The target is a DUF4258 domain-containing protein from the Bacteroidota/Chlorobiota group.

Target sequence: MPPPGGRHLGRRRNRGASERPDGIPMQSRLKLRRHAQERRFKRDIRRDEIREVLENGEVIEERPEATPFPKYTMLGWTRYGSRPLHVVAADDEQKDVTYVLTVYEPDPDLWTDDFREKRD

Starting nanobody, numbered sequentially along the chain: QVQLVESGGGLVQPGGSLRLSCAASRSSFRILRMGWYRQAPGKERESVASHWPLGSTNYADSVKGRFTISRDNAKNTVYLQMNSLKPEDTAVYYCTTRLFLNARLSWGQGTQVTVSS

All structures and binding effects here are computer predictions, not measurements.

## Design 1: position 56

What does p.Ser56Asn, in the binder's CDR2, do to the starting design?

Result: It is predicted to bind more weakly, so the start remains the incumbent. Like serine, asparagine hydrogen-bonds to target Glu62 through both backbone and side chain and packs against Glu62 and Pro64. The pose shifts, but these contacts do not explain the loss.

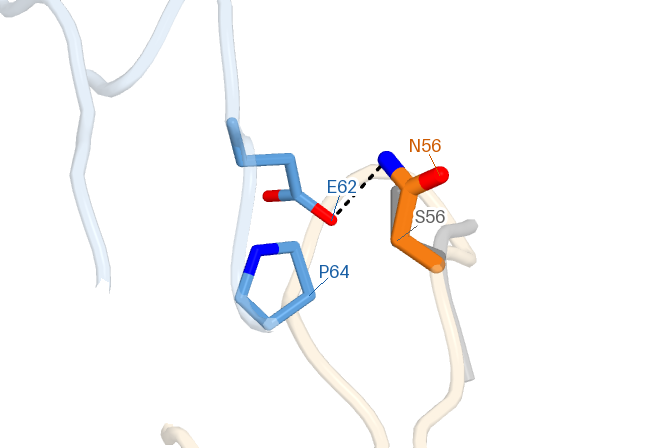
p.Ser56Asn beside target Glu62 and Pro64, with the old side chain gray, the new one orange and target residues blue. Here and below, any dashes link polar atoms that lie close in one sampled model; the discussion ignores those that don't recur across predictions.

## Design 2: positions 30 and 56

How does p.Arg30Thr in CDR1 fare alongside p.Ser56Phe?

Result: The pair is far inferior by the score, and no reliable pose emerges. Threonine cannot reproduce Arg30's salt bridge with target Glu58, and phenylalanine lacks the hydroxyl that Ser56 offers Glu62. Either could be responsible.

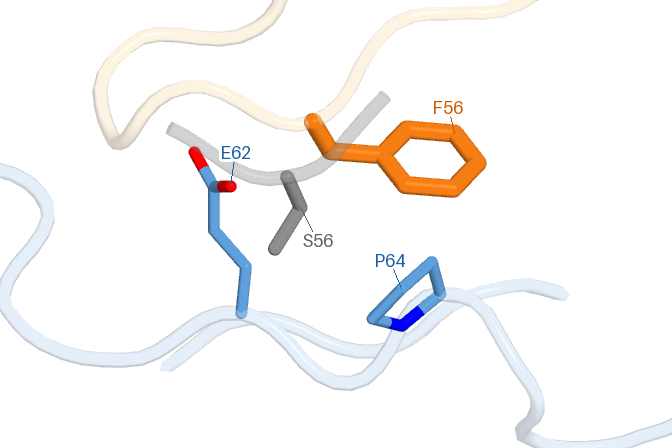
p.Ser56Phe with target Glu62 and Pro64.

## Design 3: position 98

Does p.Arg98Lys in CDR3 make a difference?

Result: Predicted binding is about the same, and the incumbent stays. The salt bridge from this position moves from target Glu93 to Asp91, while binder Arg33 picks up Glu93. These acidic residues seem able to accommodate either positive side chain.

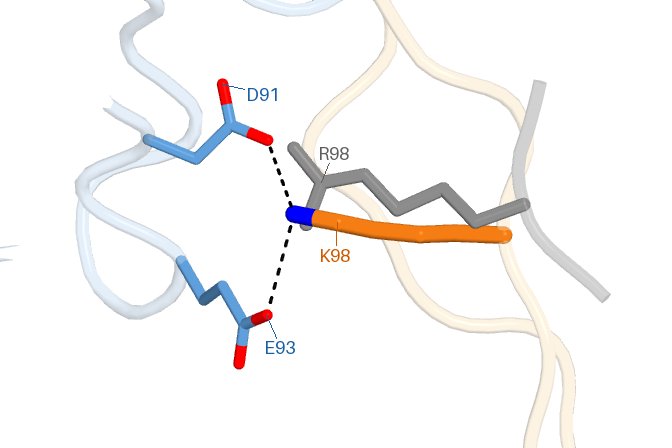
p.Arg98Lys with target Asp91 and Glu93.

## Design 4: positions 56 and 104

What happens when p.Ser56Arg joins p.Arg104Lys in CDR3?

Result: Weaker binding is predicted, and both are dropped. In a shifted pose, Arg56 leaves target Glu62 and Pro64 and only grazes Glu93 and Asp96. Lys104 hydrogen-bonds to target Glu55 and Asn56, where arginine had no stable partner, but this apparently cannot offset the loosening of CDR2.

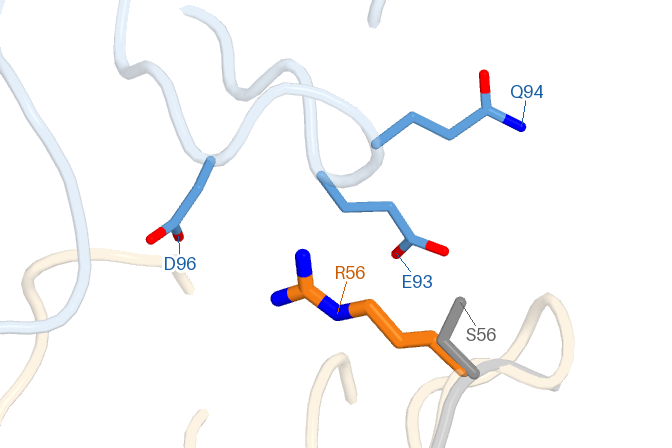
p.Ser56Arg with target Glu93, Gln94 and Asp96, the old binder overlaid on the new pose.

## Design 5: positions 52 and 104

How about p.Trp52Arg in CDR2 with p.Arg104Ser?

Result: This design is predicted to bind far more weakly, with no trustworthy pose. The incumbent's Trp52 rests against target Glu62, Pro64, Pro70 and Tyr72, a surface suited to a broad ring. Arg104 has no lasting contact, so losing tryptophan is the likelier cause, though it is not tested alone.

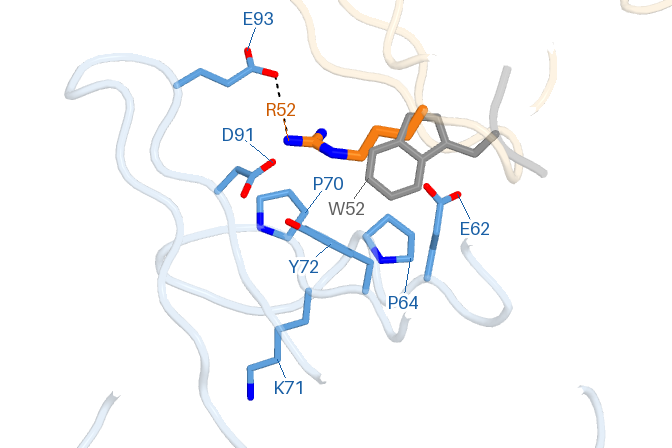
p.Trp52Arg with target Glu62, Pro64, Pro70 and Tyr72 among its neighbors.

## Design 6: positions 55 and 104

What comes of p.Gly55Lys in CDR2 plus p.Arg104His?

Result: The score is essentially unchanged, so neither is kept. Position 55 loses its backbone hydrogen bond to target Glu62, while His104 gains a hydrogen bond and packing with Asp96. As the pose shifts, gains and losses appear to cancel.

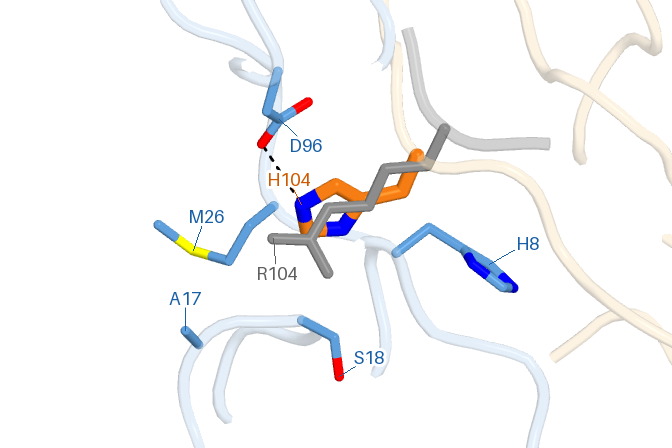
p.Arg104His with target Met26 and Asp96.

## Design 7: positions 56 and 98

Where does p.Ser56Ala with p.Arg98Lys land?

Result: It is inferior by the score and is set aside. Ala56 keeps the backbone bond and packing at target Glu62 but loses the side-chain hydrogen bond. Lys98 pairs with target Asp96 instead of Glu93. Since p.Arg98Lys alone is neutral, the missing hydroxyl is the probable cost.

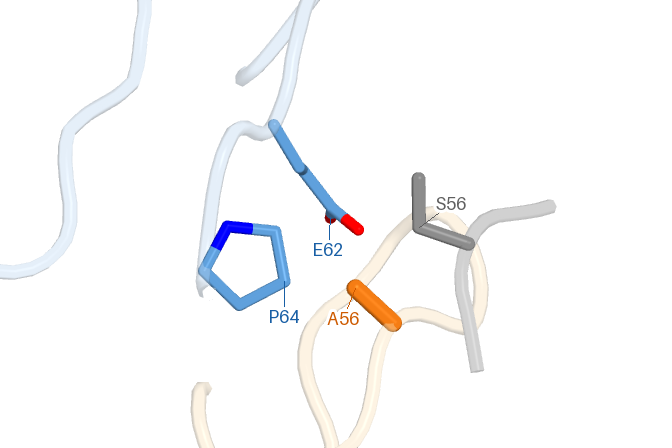
p.Ser56Ala with target Glu62 and Pro64.

## Design 8: position 56

And p.Ser56Tyr by itself?

Result: Much weaker binding is predicted. Tyrosine keeps the backbone bond to target Glu62 and packs against Pro64 and Pro70, but its distant hydroxyl does not replace serine's bond to Glu62. Taken together, the variants suggest this site wants both small size and a hydrogen-bond donor. Ser56 stays.

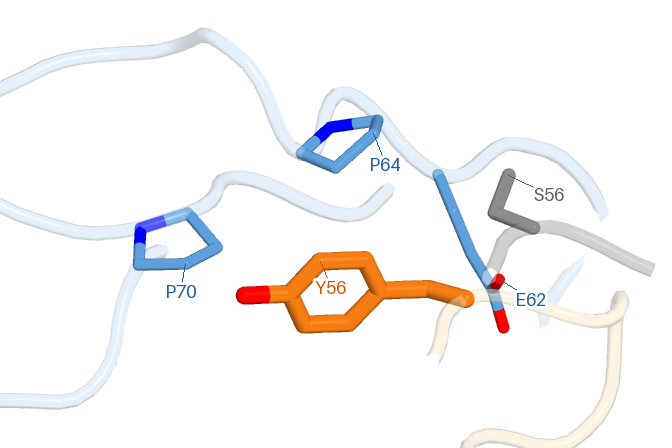
p.Ser56Tyr with target Glu62, Pro64 and Pro70.

## Design 9: positions 104 and 105

What do p.Arg104Lys and p.Leu105Thr do together in CDR3?

Result: The pair is predicted to bind more tightly and becomes the incumbent. Neither old residue has a steady contact. Now Lys104 packs against target Asp96, and Thr105 hydrogen-bonds to the backbone of Glu93 and, through its own backbone, to Asp96. The shifted pose also brings framework Tyr37 to target Glu93 and Gln94. A small polar residue plausibly suits this acidic patch better than leucine, but the two changes share the credit.

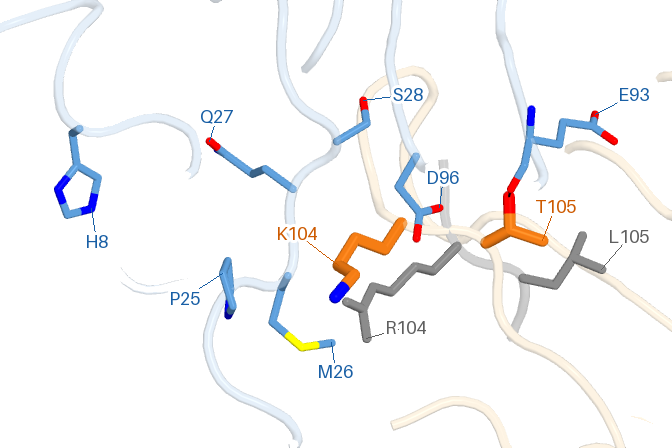
p.Arg104Lys and p.Leu105Thr with target Met26, Glu93 and Asp96.

## Design 10: positions 54 and 105

How does the new incumbent respond to p.Leu54Ser in CDR2 and p.Thr105Ser?

Result: The design is far inferior by the score and cannot be placed with confidence. Binder Leu54 normally covers target Val59, Ile60 and Glu62, which serine is too small to do. Ser105 retains a hydroxyl, so lost hydrophobic packing at 54 is the stronger suspect.

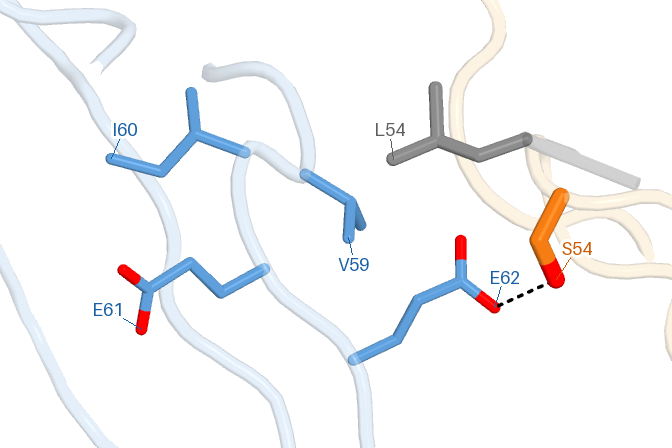
p.Leu54Ser with target Val59, Ile60, Glu61 and Glu62.

## Design 11: positions 55 and 58

What is the effect of p.Gly55Lys with p.Asn58Ile, both in CDR2?

Result: Predicted binding weakens, and the incumbent holds. Lys55, like glycine, only brushes target Glu62, and Ile58 packs against Pro64 and Glu65 as asparagine does. These contacts explain little, though the pose shifts and binder Thr105 loses its bond to the target's Glu93 backbone.

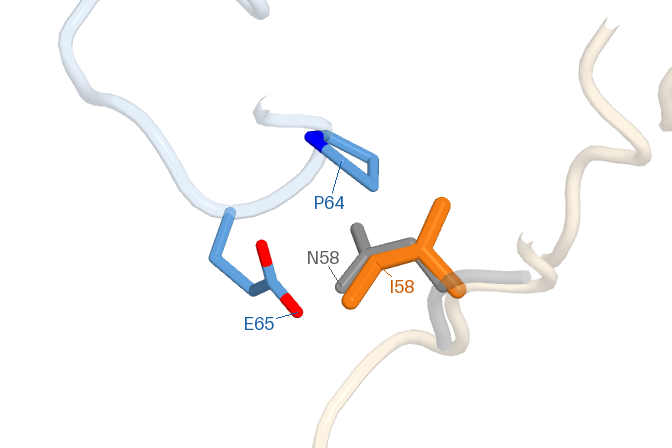
p.Asn58Ile with target Pro64 and Glu65.

## Design 12: position 53

What follows from p.Pro53Ser in CDR2?

Result: Superior by the score, it takes over as incumbent. Proline hardly meets target Glu62, whereas serine hydrogen-bonds to it through both backbone and side chain. The gain probably comes from a backbone NH and a hydroxyl, two donors that proline lacks. The pose also shifts, and binder Thr105 gives up its bond to target Glu93.

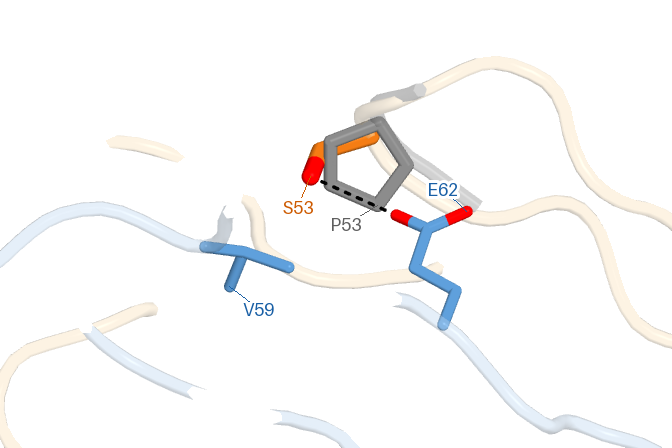
p.Pro53Ser with target Val59 and Glu62.

## Design 13: positions 29 and 101

Do p.Phe29Asp in CDR1 and p.Leu101Ser in CDR3 alter the picture?

Result: Predicted binding barely moves, and neither is adopted. Position 29 loses its packing against target Pro25, and position 101 trades backbone bonds to Gln27 and Glu55 for glancing contact with Met26 and Glu55. Binder Ala103 and Lys104 settle against target Arg29, perhaps compensating.

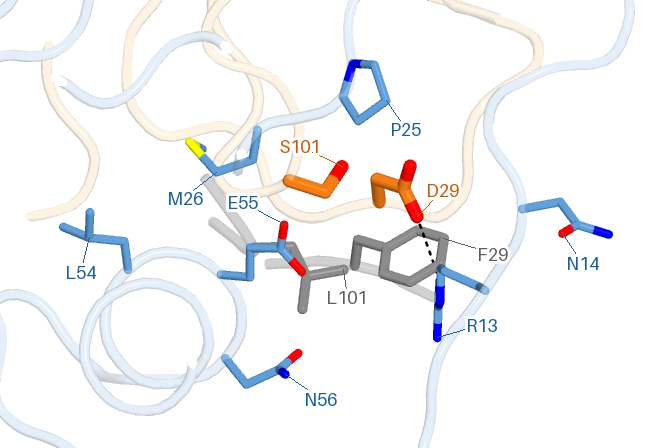
p.Phe29Asp and p.Leu101Ser with target Pro25, Met26 and Glu55.

## Design 14: positions 33 and 100

How do p.Arg33Lys in CDR1 and p.Phe100Leu in CDR3 compare with the incumbent?

Result: They score about level, so the incumbent remains. Lys33 keeps the salt bridge to target Glu93 but not the one to Asp91. Leu100 only skims target Val59 and Met74, where phenylalanine packs. Preserving charge and hydrophobic character may be enough here.

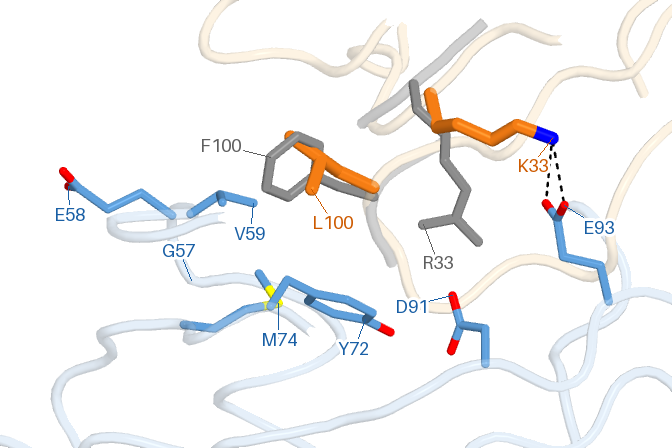
p.Arg33Lys and p.Phe100Leu with target Val59, Met74, Asp91 and Glu93.

## Design 15: positions 52 and 58

What happens with p.Trp52Asn and p.Asn58Asp?

Result: The pair is predicted to bind far more weakly and is discarded. The binder adopts a different pose, with Asn52 against target Glu93, away from the tryptophan's site around Pro64, Pro70 and Tyr72. Asp58 loses its hold on target Pro64 and Glu65. Both the missing ring and a negative charge near Glu65 could contribute.

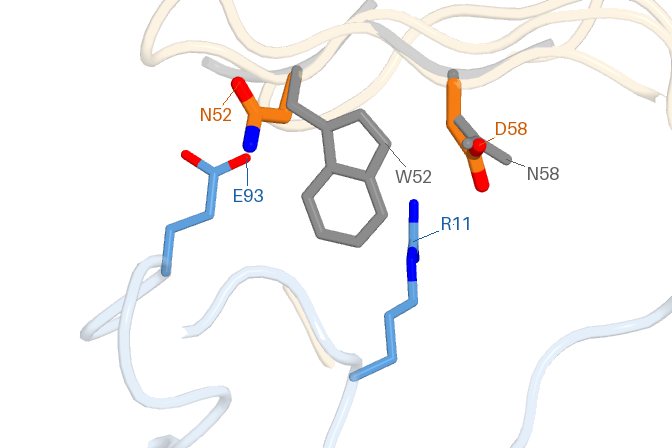
p.Trp52Asn and p.Asn58Asp with target Arg11 and Glu93, the old binder overlaid on the new pose.

## Design 16: positions 33 and 53

What about p.Arg33His with p.Ser53Phe?

Result: By the score it is far inferior, and the incumbent stands. In a different pose, the shorter, mostly uncharged His33 loses the salt bridges to target Asp91 and Glu93. Phe53 exchanges the hydrogen bonds to Glu62 for packing against Val59 and Tyr72. Two polar anchors go at once, so their costs cannot be separated.

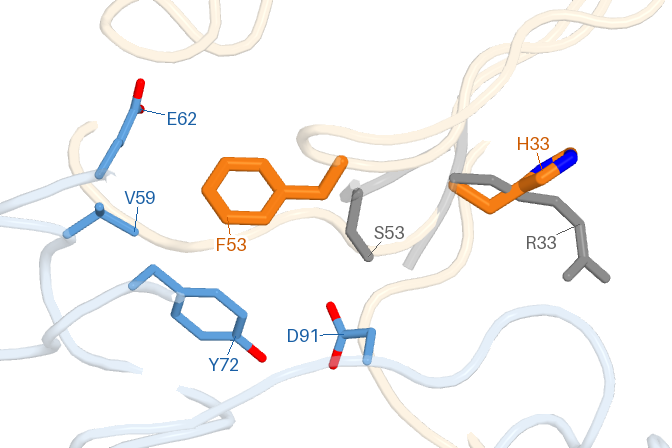
p.Arg33His and p.Ser53Phe with target Val59, Glu62, Tyr72 and Asp91, the old binder overlaid on the new pose.

## Design 17: positions 103 and 104

How do p.Ala103Leu and p.Lys104Arg play out in CDR3?

Result: Tighter binding is predicted, and both are kept. Ala103 offers only a backbone bond to target Ser28. Leucine instead bonds through its backbone to Arg29 and packs against the target's Met26, Leu54, Glu55 and Thr98. Arg104 gives up lysine's contacts with target Met26 and Gln27 and forms a salt bridge with Asp96, despite lying near the like-charged Arg29. Both the added packing and the charge pair may help.

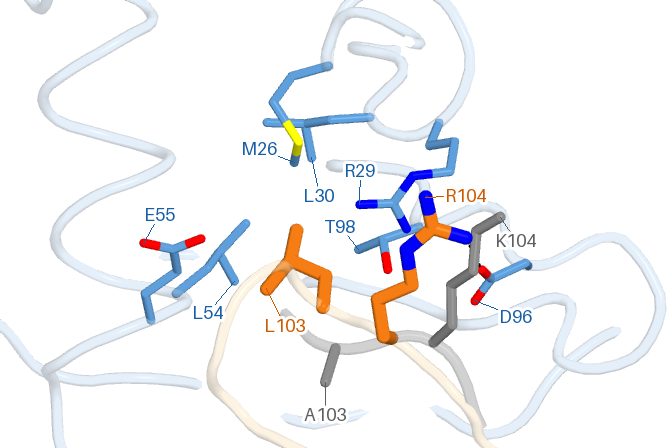
p.Ala103Leu and p.Lys104Arg with target Met26, Arg29, Leu54, Glu55, Asp96 and Thr98.

## What the target wants

Design 17 is the best overall, with a confidently modelled interface, and is predicted to bind far more tightly than the start. It carries p.Pro53Ser, p.Ala103Leu and p.Leu105Thr, with position 104 back to arginine.

Final sequence: QVQLVESGGGLVQPGGSLRLSCAASRSSFRILRMGWYRQAPGKERESVASHWSLGSTNYADSVKGRFTISRDNAKNTVYLQMNSLKPEDTAVYYCTTRLFLNLRTSWGQGTQVTVSS

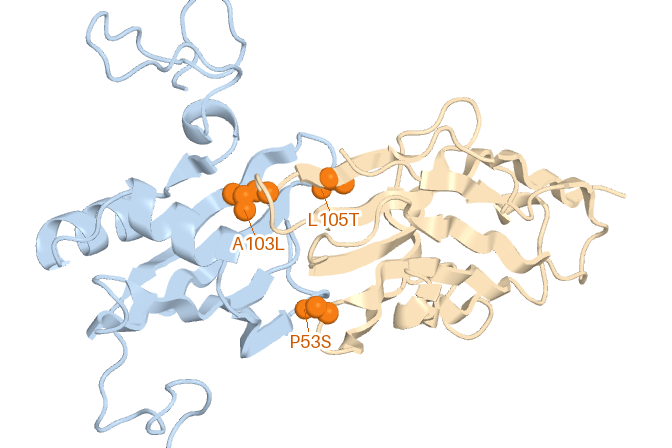
The final complex, with the target pale blue, the binder pale orange and side chains that differ from the start as orange spheres.

The predictions favor small hydrogen-bond donors around target Glu62, with serine at binder positions 53 and 56. Beside them, they favor tryptophan at 52 against target Pro64, Pro70 and Tyr72, and leucine at 54 over Val59 and Ile60.

Near the target's acidic Asp91, Glu93 and Asp96, they favor positive side chains at binder positions 33, 98 and 104, with threonine at 105. Hydrophobic residues suit binder position 100, by target Val59 and Met74, and position 103, by Met26 and Leu54. Much of this evidence comes from paired changes.

The predictions argue against replacing binder Ser56, especially with an aromatic ring, and against polar replacements for Trp52 or Leu54. Giving up the positive charge at 33 together with the serine at 53 is also best avoided.